The target was a protein from Acinetobacter annotated as containing a tetracyclin repressor-like C-terminal domain, and the sequence used may represent only one domain of it. Its binding site was a largely hydrophobic surface, formed by helices and a loop near the N-terminus and bordered by polar side chains. Every structure and binding effect described here was predicted by computation, and none was measured.

The target sequence was: MKKIDLTNFEGTADRLGEQVFKQLIAPMLDEMKSQNPDSAKLFAFSILWLGLASYANQFEPEGAKKSINFTVDKFMSAFDEFNKRPS

The starting design, a minibinder of 94 residues, was: ESFGMRIVKRLAKKGKSDETLFKIAEELADKIKNPIMKEGVEEVIKSLKDLVKTSKNKEAVIALIILLIGIAVSQLKNNEGFSEEELEKIVDSQ

Folding the sequences together gives this model.
Amino acid sequence: MKKIDLTNFEGTADRLGEQVFKQLIAPMLDEMKSQNPDSAKLFAFSILWLGLASYANQFEPEGAKKSINFTVDKFMSAFDEFNKRPS
Amino acid sequence: ESFGMRIVKRLAKKGKSDETLFKIAEELADKIKNPIMKEGVEEVIKSLKDLVKTSKNKEAVIALIILLIGIAVSQLKNNEGFSEEELEKIVDSQ
Repeated sequence: MKKIDLTNFEGTADRLGEQVFKQLIAPMLDEMKSQNPDSAKLFAFSILWLGLASYANQFEPEGAKKSINFTVDKFMSAFDEFNKRPS
Repeated sequence: ESFGMRIVKRLAKKGKSDETLFKIAEELADKIKNPIMKEGVEEVIKSLKDLVKTSKNKEAVIALIILLIGIAVSQLKNNEGFSEEELEKIVDSQ
């Protein structure tokens, strides 16, 4: 793919998020890792922080806490399950 | 289609330079009052400025700057009381 075309991204929210991450963020993280791993970690954290802030602003504070905590708990359960597997 | 996404698509078609896009993003970030959103936008700007210097895929970096502008205008419009006209004026001023 020679060129990234933002005008062709689909309009459903979940598909747009997947397209942005797969086509832009992940390749940039891979490039940063090869050049400067500490910068790649910082960039990944900055994206995470901005995603959390943007998501939280859509709720009352207690609703934001509940939704984010639920998502993190679900993620950490999956993460723990993956890491139980022997190499 | 959200206002932020309309801005993203407009900027993607115009072909502005990375320098112009960073100026727009910085002006928008300066106007953000929410401190956690401001910090997030400013840190991403800083990372993208470093990346554009070394990246082999400058078009991807430019796309990320444009998306960040969309996030910043959405914050200002939806949460901080800016009108679409005010935000379009900032985006078009550079």

In the starting model, three of the binder's helices met this site. Helix 1 lay against the target's Leu6 and Thr7, helix 3 ran across its Phe43, Trp49 and Leu50, and helix 4 covered its Leu6, Val20, Leu24 and Met28. The binder loop between helices 3 and 4 made hydrogen bonds to the target's Glu31 and Gln35. Each round applied a mutation to the binder of the best design so far and compared the result with that design.

The first round tested K13N, and computed binding stayed about the same. Lys13, in helix 1 of the binder, had rested against the target's Thr7, whereas the shorter, uncharged asparagine only grazed it. This suggested that neither the reach nor the charge of the lysine contributed much, and the starting design was retained.

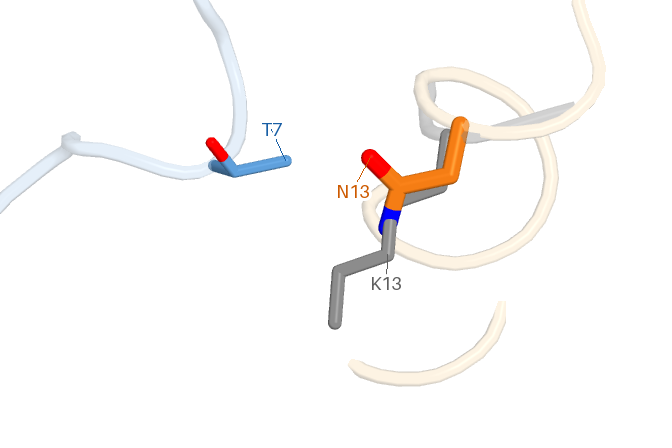
The K13N mutation is shown beside the target's Thr7, with the old side chain in gray, the new one in orange and the target's residues in blue. The close-ups each come from a single predicted structure, whose polar contacts are dashed; the text counts only contacts that most of the models share.

In the second round, I36L was predicted to boost binding. Ile36, in binder helix 3, had packed against the target's Trp49 and Ala53 and made a backbone hydrogen bond to Trp49. Leucine kept that bond and the tryptophan packing but lost the contact with Ala53, so the contacts alone did not explain the gain. Leucine branches farther from the backbone than isoleucine and generally suits a helix better, which may have helped. The mutation was carried forward in the new best design so far.

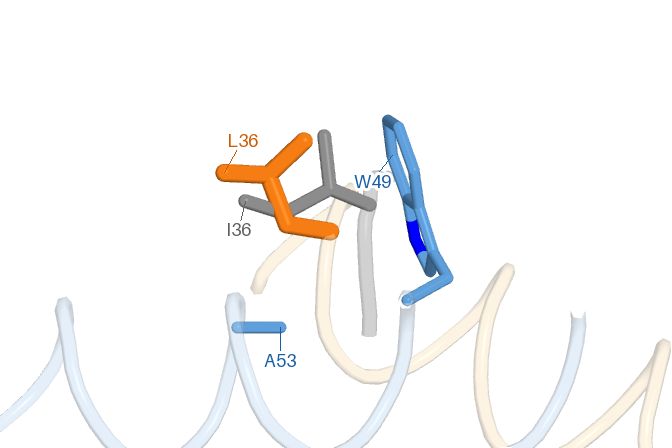
Binder mutation I36L is shown with the target's Trp49 and Ala53.

V41T, in the third round, left the design about as likely to bind, by the model. Val41 in helix 3 had only brushed the target's Leu50, and threonine did likewise. The two side chains have nearly the same shape, and exchanging a methyl for a hydroxyl apparently cost little at such a marginal contact. Valine was kept.

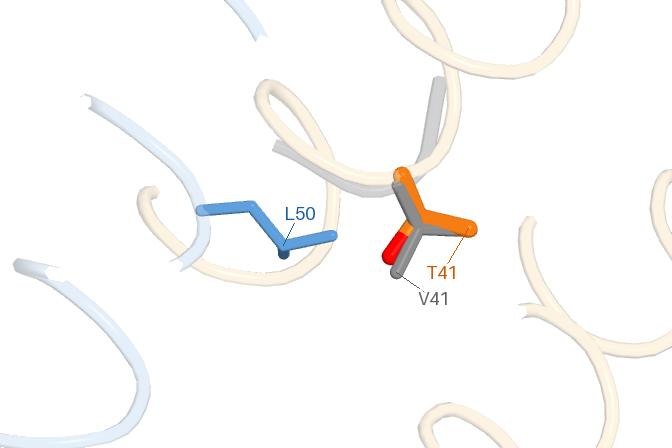
The V41T substitution is drawn next to Leu50 of the target.

With L67A in the fourth round, computed binding went down sharply. Leu67, in binder helix 4, had packed against the target's Leu6 and Val20, bridging the N-terminal loop and a helix. The alanine variant yielded no reliable bound arrangement, so its contacts could not be assessed. A plausible reading was that a lone methyl group could not fill the hydrophobic space the leucine had occupied. The mutation was discarded.

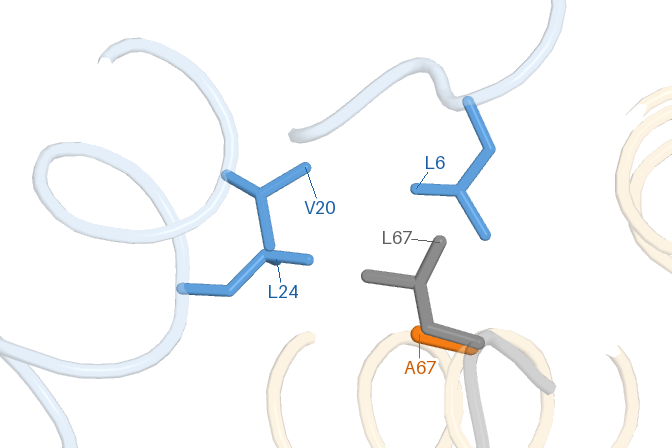
Binder position 67 is shown for L67A, among the target's Leu6, Val20 and Leu24.

The fifth round introduced E39D, which had no appreciable effect on predicted binding. Glu39 in helix 3 had lain against the target's Trp49, and aspartate, with the same charge but one methylene fewer, scarcely reached it. That packing therefore seemed to be of minor importance, and the best design so far still carried I36L alone.

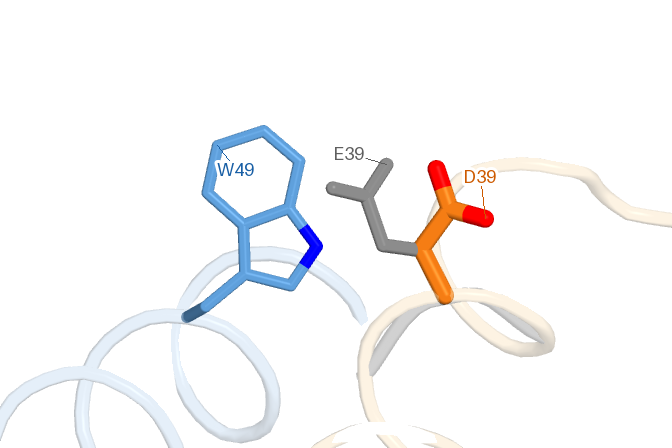
The E39D mutation is shown alongside the target's Trp49.

Computed binding held steady under K56H in the sixth round. Lys56, in the binder loop after helix 3, had formed a backbone hydrogen bond to the target's Glu31, and histidine preserved it. A bond made through the main chain can survive a change of side chain, which probably accounted for the tolerance. The lysine stayed.

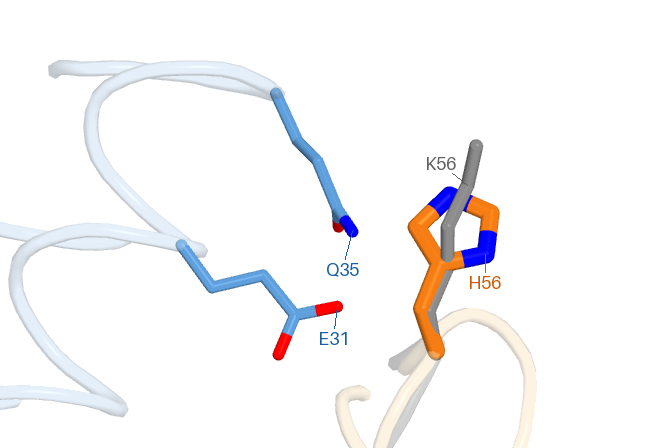
Binder mutation K56H is drawn with Glu31 and Gln35 of the target.

In the seventh round, M5F made the design neither more nor less likely to bind, by the model. Met5 in helix 1 had made only glancing contact with the target's Leu6, Phe9 and Leu16, while phenylalanine packed against Phe9 and Leu16. An aromatic ring is a reasonable partner for such nonpolar residues, but the closer packing brought no evident benefit, and the mutation was not adopted.

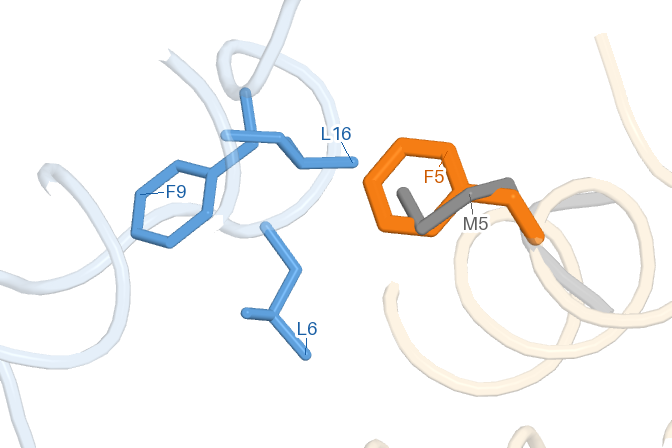
The M5F substitution is shown near the target's Leu6, Phe9 and Leu16.

The eighth round tested Q75H, and predicted binding was essentially unchanged. Gln75 in helix 4 had hydrogen-bonded to the target's Asn57, and histidine, which can also donate or accept such bonds, did the same. Elsewhere, the binder's Lys9 gained a salt bridge with the target's Glu10, and the binder's Asn79 gained a hydrogen bond to the target's Asn57. These additions may have been too exposed to water to be worth much. Glutamine was retained.

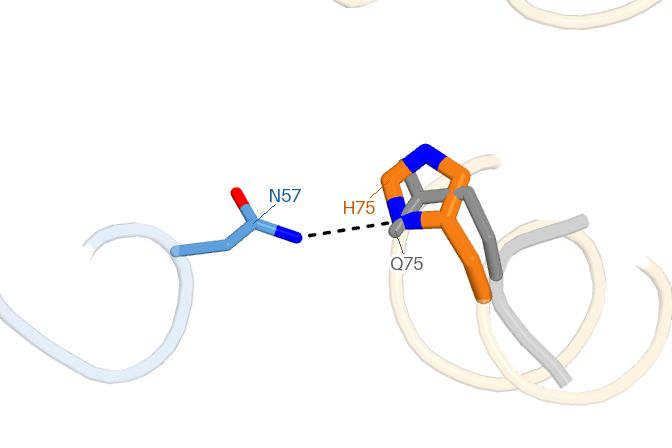
Binder mutation Q75H is shown facing the target's Asn57.

E43Q, in the ninth round, did not shift computed binding appreciably. Glu43 in binder helix 3 had only skimmed the target's Ser46. Glutamine came near Phe45 and Trp49 of the target as well, but all of its contacts remained faint. Removing the negative charge was thus insufficient to improve the prediction, and the mutation was set aside.

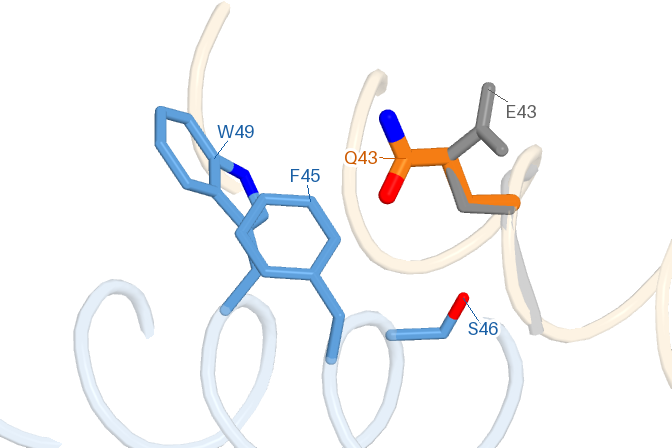
The E43Q mutation is drawn with the target's Phe45, Ser46 and Trp49.

In the tenth round, L67N was predicted to diminish binding severely. Where the binder's Leu67 had nestled against the target's Leu6 and Val20, asparagine left the model unable to place the binder with confidence. Asparagine is closer to leucine in size than alanine is, but its amide is costly to bury without hydrogen-bonding partners. Together, the two variants suggested that this position needed both bulk and a nonpolar surface, and leucine remained.

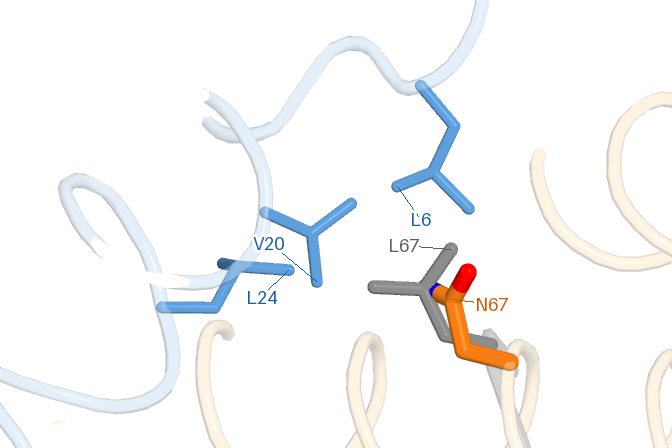
Binder position 67 is shown for L67N, with Leu6, Val20 and Leu24 of the target.

The eleventh round brought K9R, with little change in computed binding. Lys9 in helix 1 had packed against the target's Thr7, whereas arginine hydrogen-bonded to the backbone of the target's Thr7 and Phe9. The guanidinium group is well suited to backbone carbonyls, but such bonds replace ones otherwise made to water, so the net return may have been small. The mutation was not carried forward.

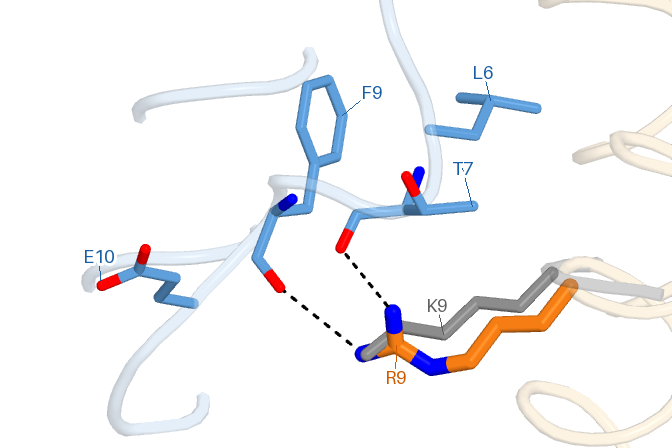
The K9R substitution is shown beside the target's Leu6, Thr7, Phe9 and Glu10.

G40A, in the twelfth round, made the design less likely to bind, by the model. Gly40 in helix 3 had been in light contact with the target's Trp49 and Leu50, and no dependable complex was predicted with alanine in its place. Since alanine normally stabilizes a helix relative to glycine, crowding was a likely explanation: even a methyl group may have hindered the close approach of the binder helix to the target. Glycine was kept.

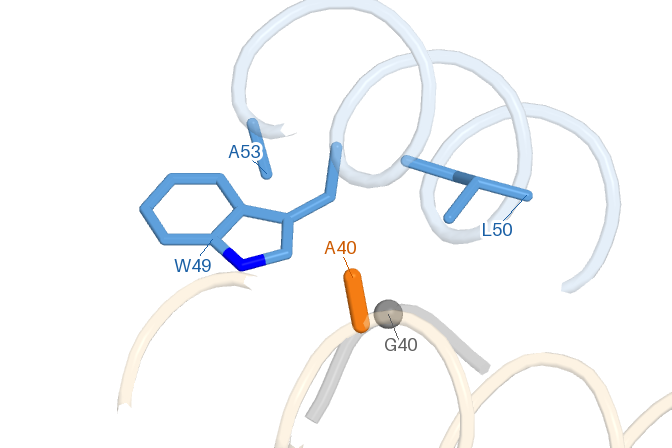
Binder mutation G40A is drawn with the target's Trp49, Leu50 and Ala53.

Predicted binding stayed level with E59D in the thirteenth round. In the best design so far, Glu59 in helix 4 had made only slight contact with the target's Lys3, and the shorter aspartate had no consistent partner on the target. Despite their complementary charges, the original pair appeared to contribute little, and the mutation was dropped.

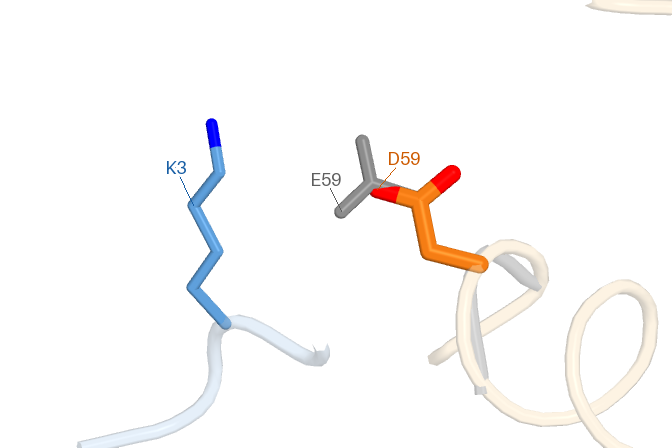
The E59D mutation is shown near Lys3 of the target.

The fourteenth round tested E43M, and computed binding went up. In place of the faint contact between the binder's Glu43 and the target's Ser46, methionine packed against Phe45, Ser46 and Trp49 of the target. Its flexible, sulfur-containing side chain is well suited to lying along aromatic rings. Because glutamine, also uncharged and of similar length, had made no difference, the gain was more plausibly due to nonpolar packing than to loss of charge. E43M joined I36L in the best design so far.

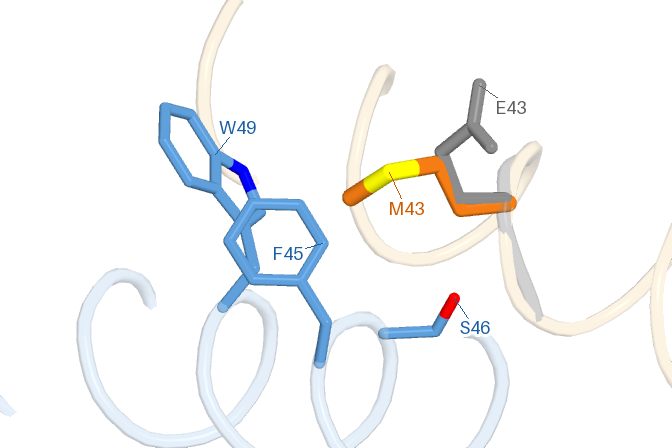
Binder mutation E43M is shown with the target's Phe45, Ser46 and Trp49.

In the fifteenth round, N57L was predicted to boost binding greatly. The binder's Asn57, in the loop before helix 4, had rested on the target's Met1, whereas leucine packed against the target's Pro27, Met28 and Glu31. The binder's Leu48 also gained contact with Met28, and its Leu51 with Glu31. In exchange, the hydrogen bonds from binder residues Ser55 and Lys56 to Glu31 disappeared, as did the packing of binder Ala63 on the target's Leu6. The leucine seemed to have extended the hydrophobic cluster around the target's Met28, by enough to outweigh those losses. It was carried forward with the two earlier mutations.

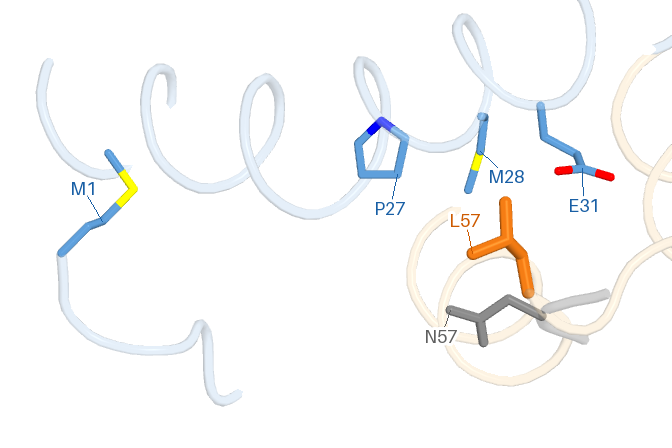
The binder's N57L mutation is drawn with Met1, Pro27, Met28 and Glu31 of the target.

M5L, in the sixteenth round, left computed binding much as it was. In the best design so far, Met5 in helix 1 packed against the target's Phe9, and leucine did so too. A salt bridge also appeared between the binder's Glu59 and the target's Lys3, with no evident benefit. As with phenylalanine earlier, one sizeable nonpolar residue seemed to serve as well as another here, and methionine was retained.

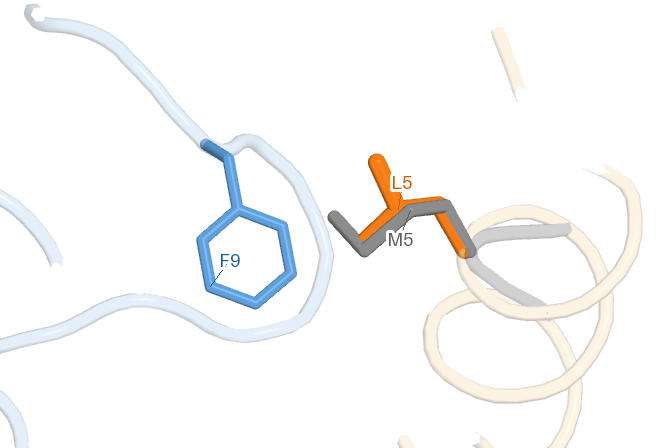
The M5L substitution is shown next to the target's Phe9.

The best design overall therefore combined I36L, E43M and N57L. By the model it was far more likely to bind than the starting design, and its interface was predicted with confidence.

Its sequence was: ESFGMRIVKRLAKKGKSDETLFKIAEELADKIKNPLMKEGVEMVIKSLKDLVKTSKLKEAVIALIILLIGIAVSQLKNNEGFSEEELEKIVDSQ

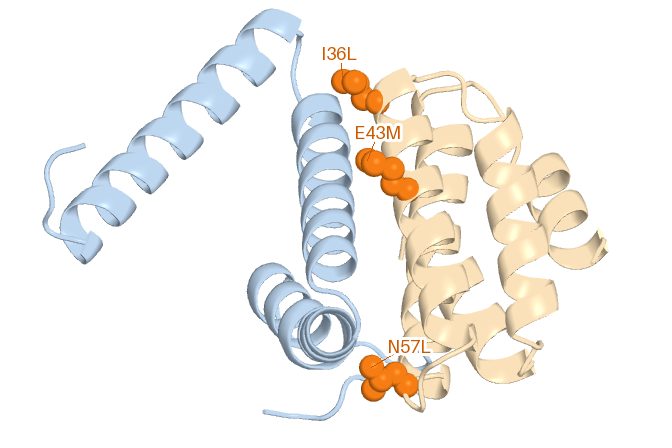
The whole final complex is shown with the target in pale blue, the binder in pale orange and the side chains that differ from the start as orange spheres.

Overall, the predictions favored a binder that covered three neighboring patches of the target with well-fitted nonpolar side chains. At the target's Leu6 and Val20, they favored a bulky hydrophobic residue such as leucine at binder position 67, flanked by Val8, Ala12 and Ile66 on Leu6. Around the target's Leu24, Pro27 and Met28, they favored leucine at binder position 57, which joined Leu48, Leu51 and Leu64, although those three were never varied. Along the target's Phe45, Trp49 and Leu50, they favored leucine at binder position 36, methionine at 43 and glycine at 40.

The substitutions to avoid, by the model, were a small or polar residue at position 67 and added bulk at position 40. The mutations tried at binder positions 5, 9, 13, 39, 41, 56, 59 and 75 made little difference, even when they brought new hydrogen bonds, salt bridges or packing. Added contacts alone were therefore a poor guide, and the largest predicted gain came from placing a nonpolar side chain where it could extend an existing hydrophobic cluster.